Target, the ribonuclease VapC from Cyanobacteriota: MLDTNAMSALLKCRSPRLDAWVRDQRCCLSAIVVAEIRYGLEKLPAATRLQELAEATLETLEILPWSEACARIYGRLRADLERHGKPLAAMDLLIASHALSEGCALVTADQAFANVDELTLEAW

Starting design, a 75-residue minibinder: REDEVLRLADSPGISDEARDLARRAIRQIREDAGNTMALKLFRHETARQIVIEGDNPDIFRLLQALYAVISSYLQ

In silico complex, binder last:
């Protein structure tokens, strides 16, 4: 599962590793990340080639809904992290809980996700 | 349409990357145009290559034609 920064790097054509994962059908997106990407595209209406790449990418990758199962994990995860003095930003909590709910590794360069012991992390 | 894409791919000034992409995508269409995921992957790669090489007008023309051909099978 890609975080927002990994998805941005993919769209900017900055990572052969991310390109290979798309080609091998090894990555998916949380609807939370898609919302952030859609917001970023709205800020750049003149970037026509980037817009087309983003649409083609979003049609290729599996987009997973953020469900009640995610919300259950979110509540436990947030409470556990607060108890251990290792809080995570709200957006990162939503993404991390989604990756845990799906049993996915999270593709990220953000060290803050290391605070989530149950989460498998992949660098890009 | 597929023949026109291959003709453009053989033109001078086309990068090895764009030529290979066009040939592989057309081969997929000819072998199994019903493989929706494979065609989506080729369309994604085509859109990506337009971002990378689209400032070259000959490459841009090839990749736009390829994008249109792939898209016609995904409708």
């Amino acid at each position: 599962m890609l975080d927002t920064n990994a998805m941005s790097a993919l769209l900017k054509c900055r990572s052969p590793r991310l390109d290979a994962w798309v080609r091998d059908q090894r990555c998916c997106l949380s609807a939370i990340v898609v919302a952030e990407i859609r917001y970023g595209l709205e800020k750049l209406p003149a970037a026509t080639r980037l817009q087309e790449l983003a649409e083609a990418t979003l049609e290729t990758l599996e987009i997973l809904p953020w469900s009640e199962a995610c919300a259950r994990i979110y509540g436990r995860l947030r409470a556990d992290l607060e108890r251990h003095g290792k809080p995570l930003a709200a957006m990162d909590l939503l993404i991390a809980s989604h990756a845990l709910s799906e049993g996915c590794a999270l593709v990220t360069a953000d060290q803050a996700f290391a605070n989530v012991d149950e989460l498998t992390l992949e660098a890009w | 349409r597929e023949d026109e894409v291959l003709r453009l791919a053989d033109s001078p000034g086309i990068s090895d990357e764009a030529r290979d992409l066009a040939r592989r995508a057309i081969r997929q269409i000819r072998e199994d145009a019903g493989n929706t995921m494979a065609l989506k992957l080729f369309r994604h790669e085509t859109a990506r290559q337009i971002v990378i090489e689209g400032d070259n007008p000959d490459i841009f023309r090839l990749l736009q034609a390829l994008y249109a051909v792939i898209s016609s099978y995904l409708q």

The site is a mostly helical surface, which the binder meets mainly with helix 3. In the middle, binder Leu41, His44, Ala47 and Val51 cover a largely nonpolar strip that includes target Cys13, Val22, Leu53 and Thr57. Around it, binder Arg43, Arg48 and Asp55 form salt bridges with target Glu59, Asp19 and Arg49, respectively. All structures and binding outcomes here are computed, and none has been measured. Each step modifies the current lead, initially the starting design.

Step 1 changes methionine 37 to isoleucine and alanine 47 to serine. One would expect this variant to bind much more weakly than the current lead. In the lead, binder Met37 rests on target Gln25 and binder Ala47 on target Leu53. The variant cannot be placed reliably, so its contacts are unknown, though a hydroxyl may be a poor partner for that leucine.

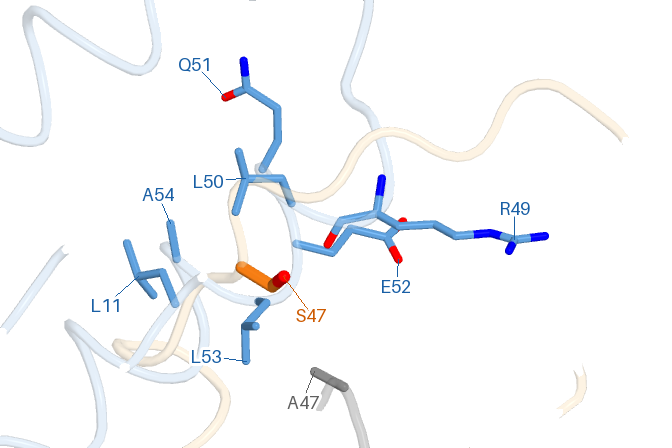
Alanine 47 to serine, overlaid on the earlier design's pose near target Leu50 and Leu53, with the old side chain gray, the new one orange and target residues blue. Here and below, any dashes link polar atoms that lie close in one sampled model; the text follows the consensus of the predictions, so the two can differ.

Step 2 changes methionine 37 to glutamine and glycine 54 to glutamate. The predicted binding outlook is strongly negative. Binder Gly54 sits in the loop after helix 3, where its backbone hydrogen-bonds to target Arg49. No dependable pose emerges. The loop may need glycine's flexibility, but the altered partner for target Gln25 could also matter.

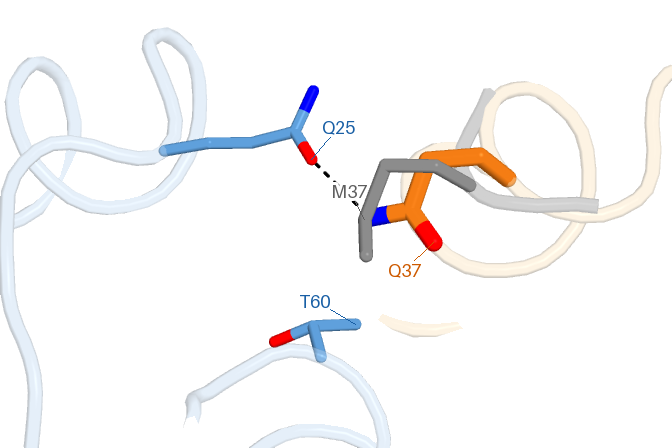
Methionine 37 to glutamine, with target Gln25 and Thr60.

Step 3 changes leucine 41 to histidine and alanine 47 to histidine. When these are introduced, the modelled complex is far weaker. Binder Leu41 ordinarily lies against target Val22, Gln25 and Thr60. Both changes put polar rings on the nonpolar strip, a plausible cost, although the resulting geometry is too uncertain to confirm it.

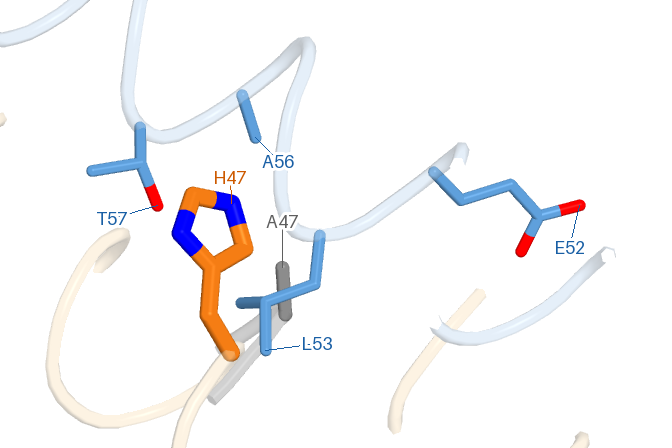
Alanine 47 to histidine, with target Glu52, Leu53, Ala56 and Thr57.

Step 4 changes arginine 43 to histidine and valine 51 to tyrosine. By prediction, the variant should bind less tightly than the current lead. Its position on the target is unresolved. Histidine, shorter and mostly neutral, is unlikely to keep the salt bridge to target Glu59, and tyrosine may be too large for valine's place among target Cys13, Arg49 and Leu53.

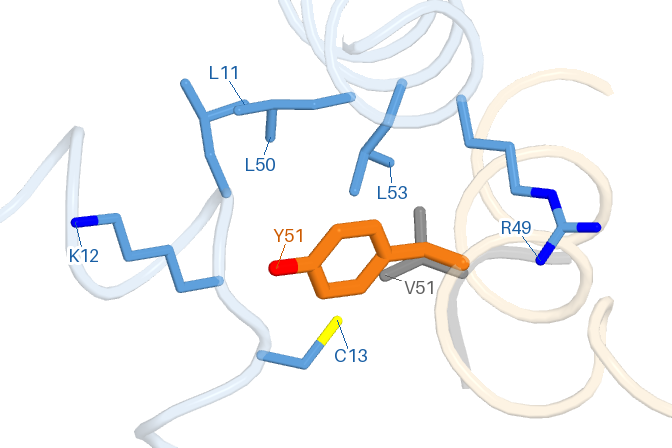
Valine 51 to tyrosine, with target Cys13, Arg49, Leu50 and Leu53.

Step 5 changes arginine 48 to lysine and isoleucine 50 to leucine. With these in place, computed binding is weaker than for the current lead. Binder Lys48 keeps the salt bridge to target Asp19, but its packing shifts from that residue to target Leu53. Binder Leu50 trades packing against target Arg49 for a backbone hydrogen bond, while binder Gly54 loses its own bond to that arginine. Preserving charge and hydrophobicity appears insufficient when the shapes differ.

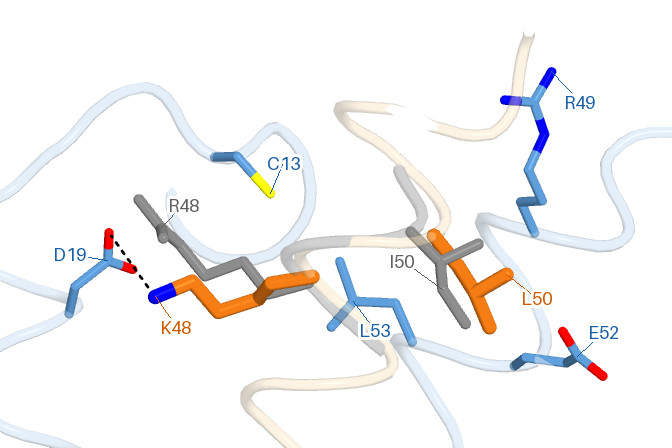
Arginine 48 to lysine and isoleucine 50 to leucine, with target Cys13, Asp19, Arg49 and Leu53.

Step 6 changes histidine 44 to glutamate and tyrosine 67 to lysine. Once these are introduced, the predicted interaction strengthens. Binder Glu44 retains the hydrogen bond to target Thr57 and now lies against target Ala56 and Thr60 in place of Val22. On binder helix 4, Tyr67 only grazes target Glu52 and Ala56, whereas Lys67 forms a salt bridge with that glutamate. Binder Arg48 also gains a hydrogen bond to the backbone of target Leu10. The new charge pair is a plausible contributor, but the effects of the changes cannot be separated. Both carry forward into the current lead.

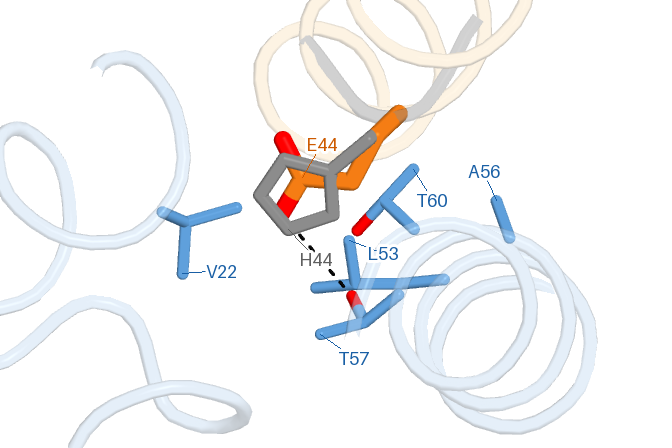
Histidine 44 to glutamate, with target Val22, Ala56, Thr57 and Thr60.

Step 7 changes lysine 40 to asparagine and leucine 41 to tyrosine. One would expect much weaker binding than for the current lead. There, binder Lys40 only brushes target Glu59 and Thr60, while binder Leu41 fits against target Val22, Gln25 and Thr60. The variant has no trustworthy placement, but together with step 3 it suggests that polar rings are poor replacements for this leucine.

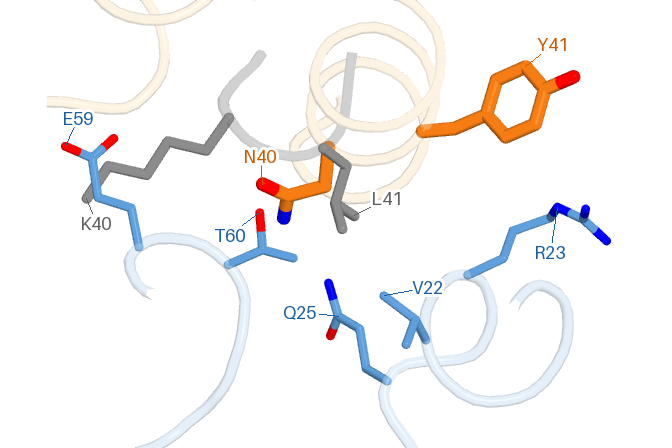
Lysine 40 to asparagine and leucine 41 to tyrosine, with target Val22, Gln25, Glu59 and Thr60.

Step 8 changes aspartate 20 to serine and glutamate 44 to tyrosine. The predicted binding outlook is positive. Binder Tyr44 hydrogen-bonds to target Asp19 instead of Thr57, and lies across target Val22, Leu53 and Thr57. Tyrosine seems suited to this spot, offering a ring for the nonpolar surface and a hydroxyl for the acid beside it. Binder position 20, on helix 2, has no lasting target contact before or after, though an indirect effect remains possible.

Elsewhere, binder Lys40 regains the backbone hydrogen bond to target Thr60 present in the starting design, and binder Glu45 settles against target Arg23. On the other hand, binder Arg24 approaches that same positive residue, binder Leu41 leaves target Val22, and binder Arg48 lets go of target Leu10 and Leu53. Ser20 and Tyr44 join Lys67 in the current lead.

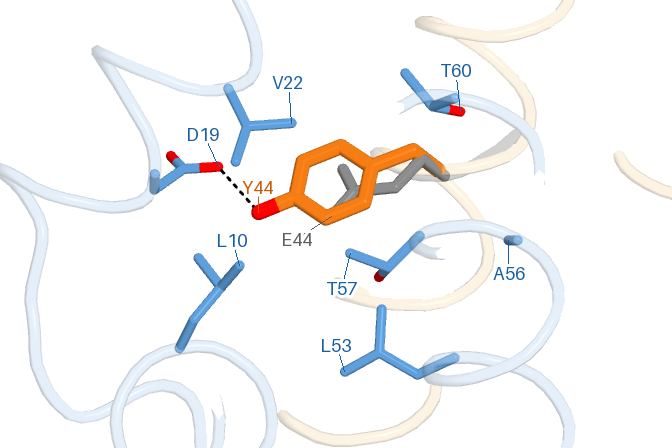
Glutamate 44 to tyrosine, with target Asp19, Val22, Leu53 and Thr57.

Step 9 changes arginine 43 to valine and arginine 48 to isoleucine. When these are introduced, the complex is predicted to be far weaker. No clear binding arrangement emerges. Neither hydrocarbon side chain can replace the salt bridges to target Glu59 and Asp19, which probably accounts for some of the drop.

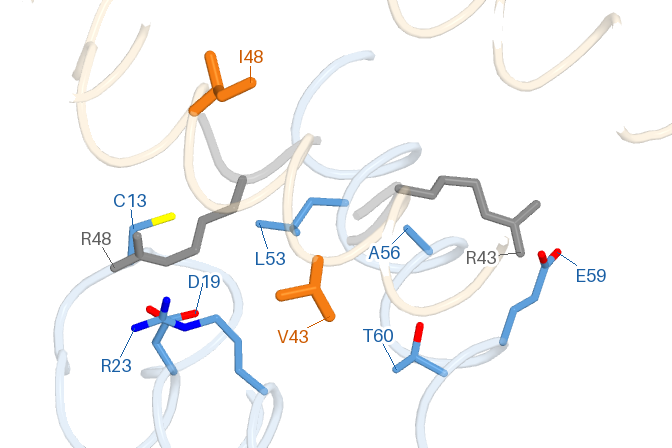
Arginine 43 to valine and arginine 48 to isoleucine, overlaid on the earlier design's pose near target Cys13, Asp19 and Glu59.

Step 10 changes lysine 40 to histidine and phenylalanine 60 to tryptophan. As modelled, the variant should bind less tightly than the current lead. Binder His40 keeps the backbone hydrogen bond to target Thr60. On helix 4, binder Trp60 hardly reaches target Arg49, which the phenylalanine lies against. The larger ring may fit less well, and losing lysine's charge near target Glu59 may contribute.

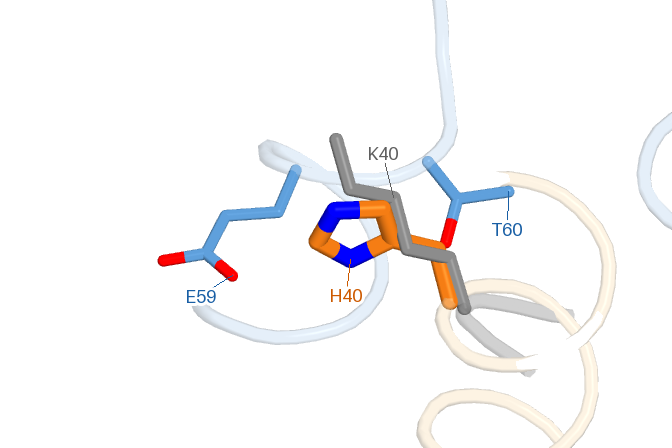
Lysine 40 to histidine, with target Glu59 and Thr60.

Step 11 changes tyrosine 44 to histidine and glycine 54 to tryptophan. With these in place, predicted binding is much weaker than for the current lead. The new contacts cannot be read with confidence. Histidine may fall short of tyrosine's reach to target Asp19, and, as in step 2, replacing glycine may distort the binder loop beside target Arg49.

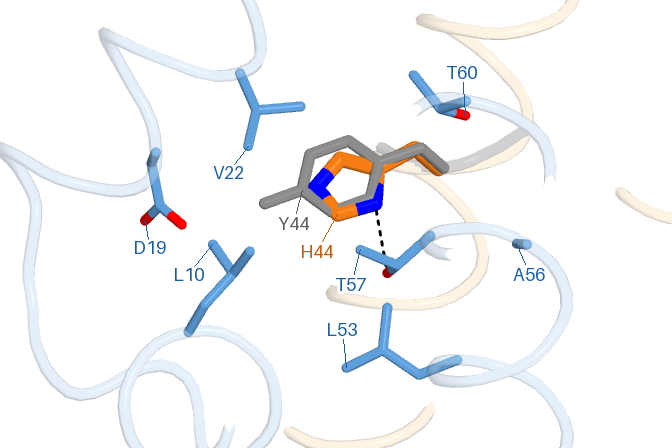
Tyrosine 44 to histidine, with target Asp19, Val22, Leu53 and Thr57.

Step 12 changes arginine 43 to phenylalanine and alanine 47 to lysine. Once these are introduced, the computed interaction weakens sharply. Without a reliable pose, the explanation rests on chemistry: phenylalanine cannot form a salt bridge with target Glu59, and lysine brings length and charge to alanine's spot against target Leu53.

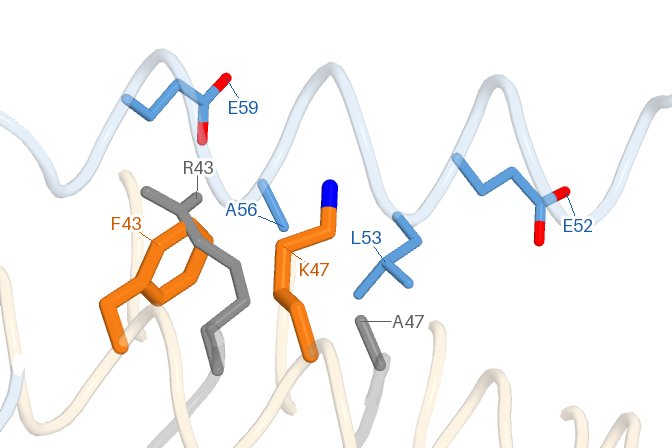
Arginine 43 to phenylalanine and alanine 47 to lysine, with target Glu52, Leu53, Ala56 and Glu59.

Step 13 changes arginine 43 to leucine and arginine 48 to phenylalanine. One would expect this variant to bind far more weakly than the current lead. Binder Leu43 just skims target Ala56, while binder Phe48 lies against target Cys13, Asp19 and Leu53. Both arginine salt bridges disappear. Binder Lys40 takes over the pairing with target Glu59 but loses its bond to target Thr60, and binder Phe60 leaves target Arg49. Apparently the new packing and the substitute charge pair do not make up the loss.

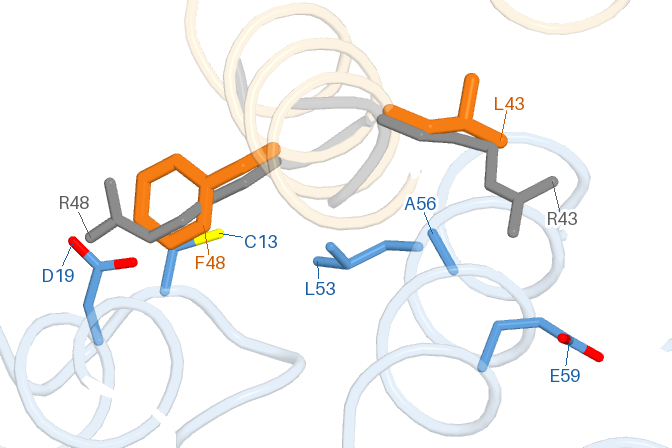
Arginine 43 to leucine and arginine 48 to phenylalanine, with target Cys13, Asp19, Ala56 and Glu59.

Step 14 changes lysine 40 to arginine and glutamate 45 to lysine. The predicted binding outlook is negative. Binder Glu45 forms a salt bridge with target Arg23; lysine still touches that arginine but offers a like charge. Binder Arg40 loses the backbone bond to target Thr60, and binder Leu41 comes away from target Gln25 and Thr60. Either the charge reversal or this looser seating could be responsible.

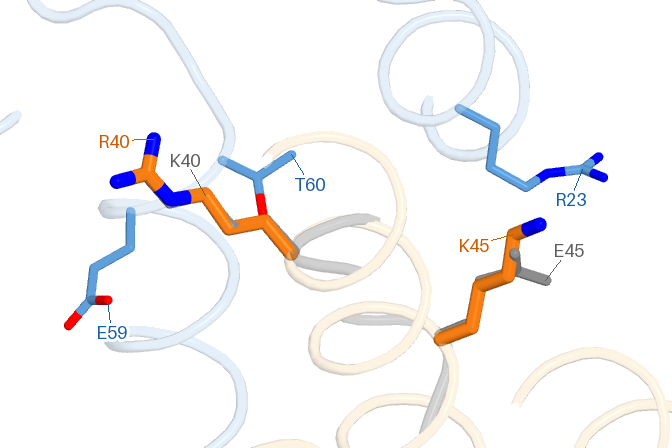
Lysine 40 to arginine and glutamate 45 to lysine, with target Arg23, Glu59 and Thr60.

Step 15 changes arginine 43 to leucine and tyrosine 44 to leucine. When these are introduced, the modelled complex is much weaker, and its geometry is uncertain. Leucine suits a helix, but it supplies neither a charge for target Glu59 nor a hydroxyl for target Asp19, so lost polar contacts are a reasonable explanation.

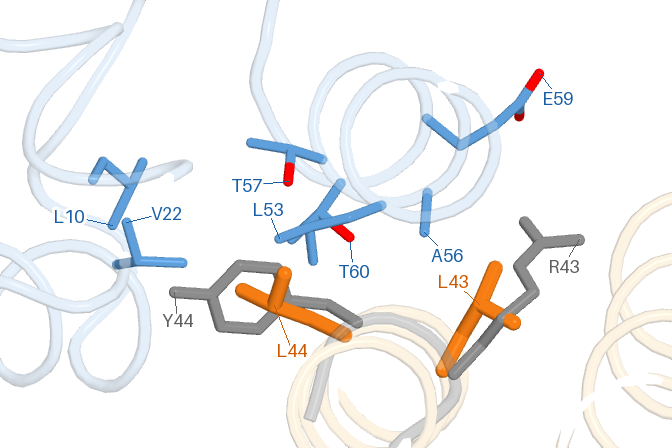
Arginine 43 to leucine and tyrosine 44 to leucine, with target Val22, Leu53, Thr57 and Glu59.

Step 16 changes isoleucine 50 to tryptophan and valine 51 to leucine. By prediction, the variant should bind far less tightly than the current lead. Binder Trp50 spreads beyond target Arg49 to Thr48 and Glu52. Binder Leu51 exchanges target Cys13 for Leu50 and adds a backbone hydrogen bond to target Arg49. Meanwhile binder Gly54 loses its bond to that arginine, and binder Leu41 leaves target Gln25. The added bulk may displace the loop, but the contacts do not clearly explain so large a drop.

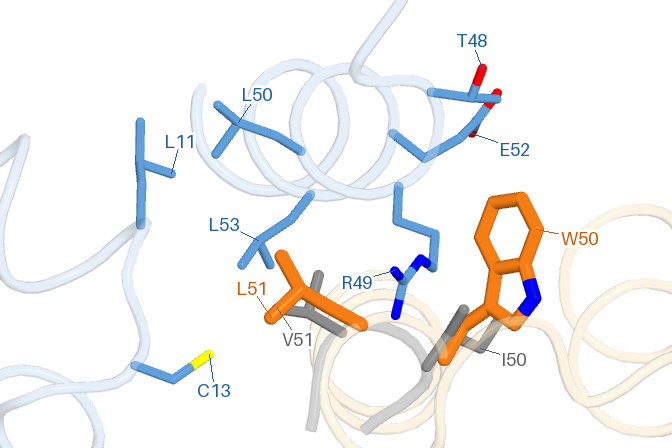
Isoleucine 50 to tryptophan and valine 51 to leucine, with target Cys13, Thr48, Arg49, Leu50 and Glu52.

Step 17 changes tyrosine 44 to leucine and alanine 47 to phenylalanine. With these in place, computed binding is far weaker than for the current lead. Binder Leu44 sits against target Ala56, Thr57 and Thr60, with no hydrogen bond to target Asp19. Binder Phe47 extends from target Leu53 to Glu52 and Ala56. Binder Lys40 loses its bond to target Thr60 and binder Glu45 its packing against target Arg23, suggesting that the helix sits differently.

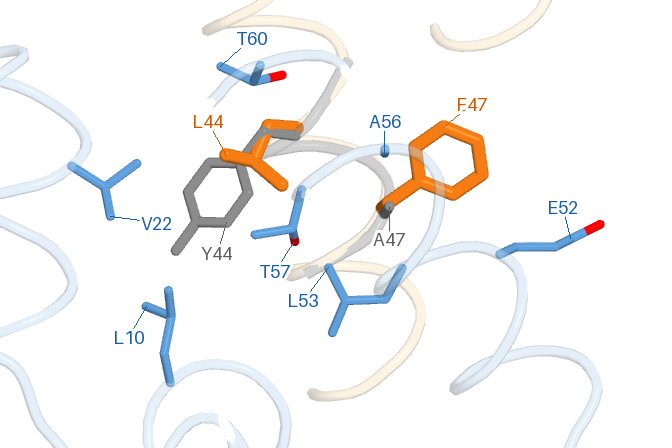
Tyrosine 44 to leucine and alanine 47 to phenylalanine, with target Glu52, Leu53, Ala56, Thr57 and Thr60.

Step 18 changes glutamate 45 to tyrosine and alanine 47 to histidine. Once these are introduced, the predicted interaction weakens greatly. Binder Tyr45 stays against target Arg23 without the salt bridge, and binder His47 touches target Glu52 and Ala56 as well as Leu53. Binder Leu41 regains target Val22 and binder Arg24 moves away from target Arg23, yet the missing charge pair, crowding at binder position 47, or both seem to outweigh these gains.

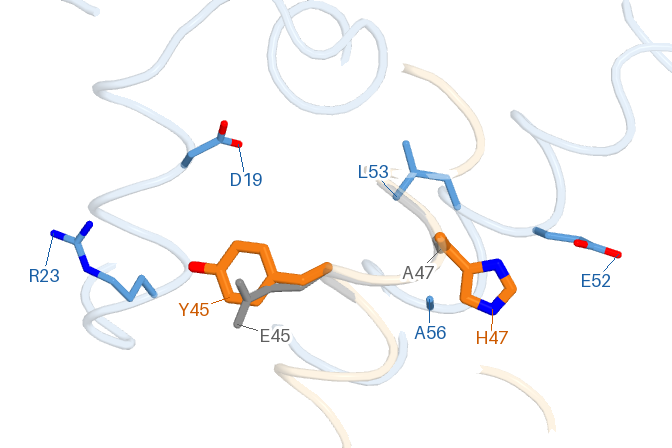
Glutamate 45 to tyrosine and alanine 47 to histidine, with target Arg23, Glu52, Leu53 and Ala56.

Step 19 changes methionine 37 to leucine and alanine 47 to glutamate. One would expect much weaker binding than for the current lead. Binder Leu37 preserves the contact with target Gln25. Binder Glu47 places a negative charge against target Leu53 and Ala56, close to the likewise negative target Glu52. Binder Glu45 also loses its packing with target Arg23 and nears target Asp19. Repulsion and the cost of burying a charge probably outweigh a new hydrogen bond from binder Lys40 to the backbone of target Glu59.

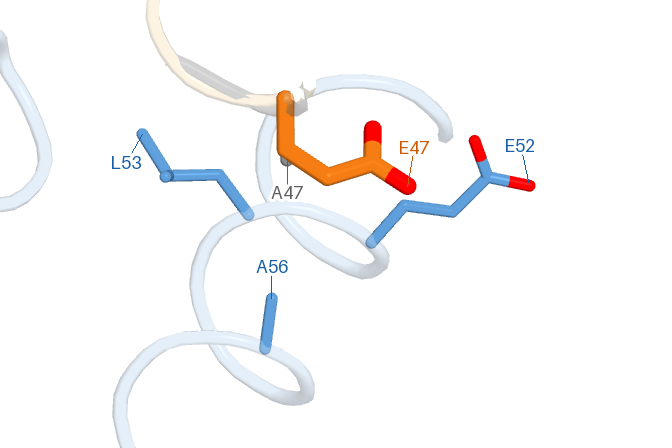
Alanine 47 to glutamate, with target Glu52, Leu53 and Ala56.

The best design overall is the lead from step 8, carrying aspartate 20 to serine, histidine 44 to tyrosine by way of glutamate, and tyrosine 67 to lysine. Its interface is modelled with confidence, and it is predicted to bind far better than the starting design.

Final sequence: REDEVLRLADSPGISDEARSLARRAIRQIREDAGNTMALKLFRYETARQIVIEGDNPDIFRLLQALKAVISSYLQ

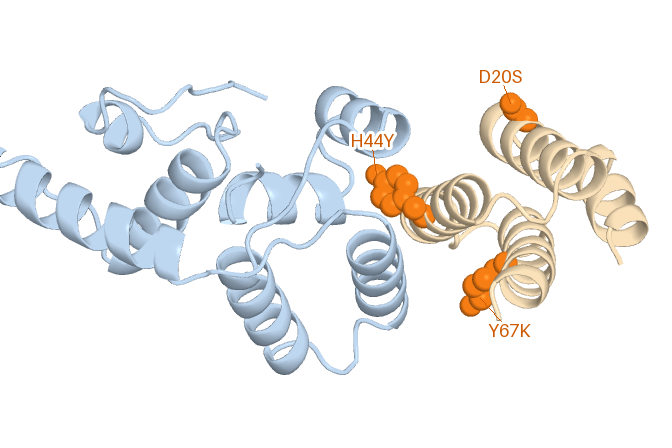
The whole final complex, with the target pale blue, the binder pale orange and the side chains that differ from the start as orange spheres.

Against this target, the predictions favor a helix with a closely fitted, mostly nonpolar center. On the binder, that means leucine at 41, alanine at 47, isoleucine at 50 and valine at 51, with a tyrosine at 44 that covers target Val22, Leu53 and Thr57 while hydrogen-bonding to target Asp19. Around the center they favor complementary charges: binder Arg43, Glu45, Arg48 and Lys67 opposite target Glu59, Arg23, Asp19 and Glu52, respectively. They also favor keeping the backbone of binder Gly54, the charge of binder Asp55 and the ring of binder Phe60 around target Arg49.

The predictions disfavor trading the binder's interface arginines for hydrophobic residues, removing the acid at 45, putting polar rings at 41, enlarging 50 and 51, or replacing the loop glycine. Every variant that replaces binder Ala47, whether with a small polar, aromatic or charged residue, is predicted to be far worse, even when the new side chain touches more of the target. Because the changes all come in pairs, these preferences for individual positions remain inferences.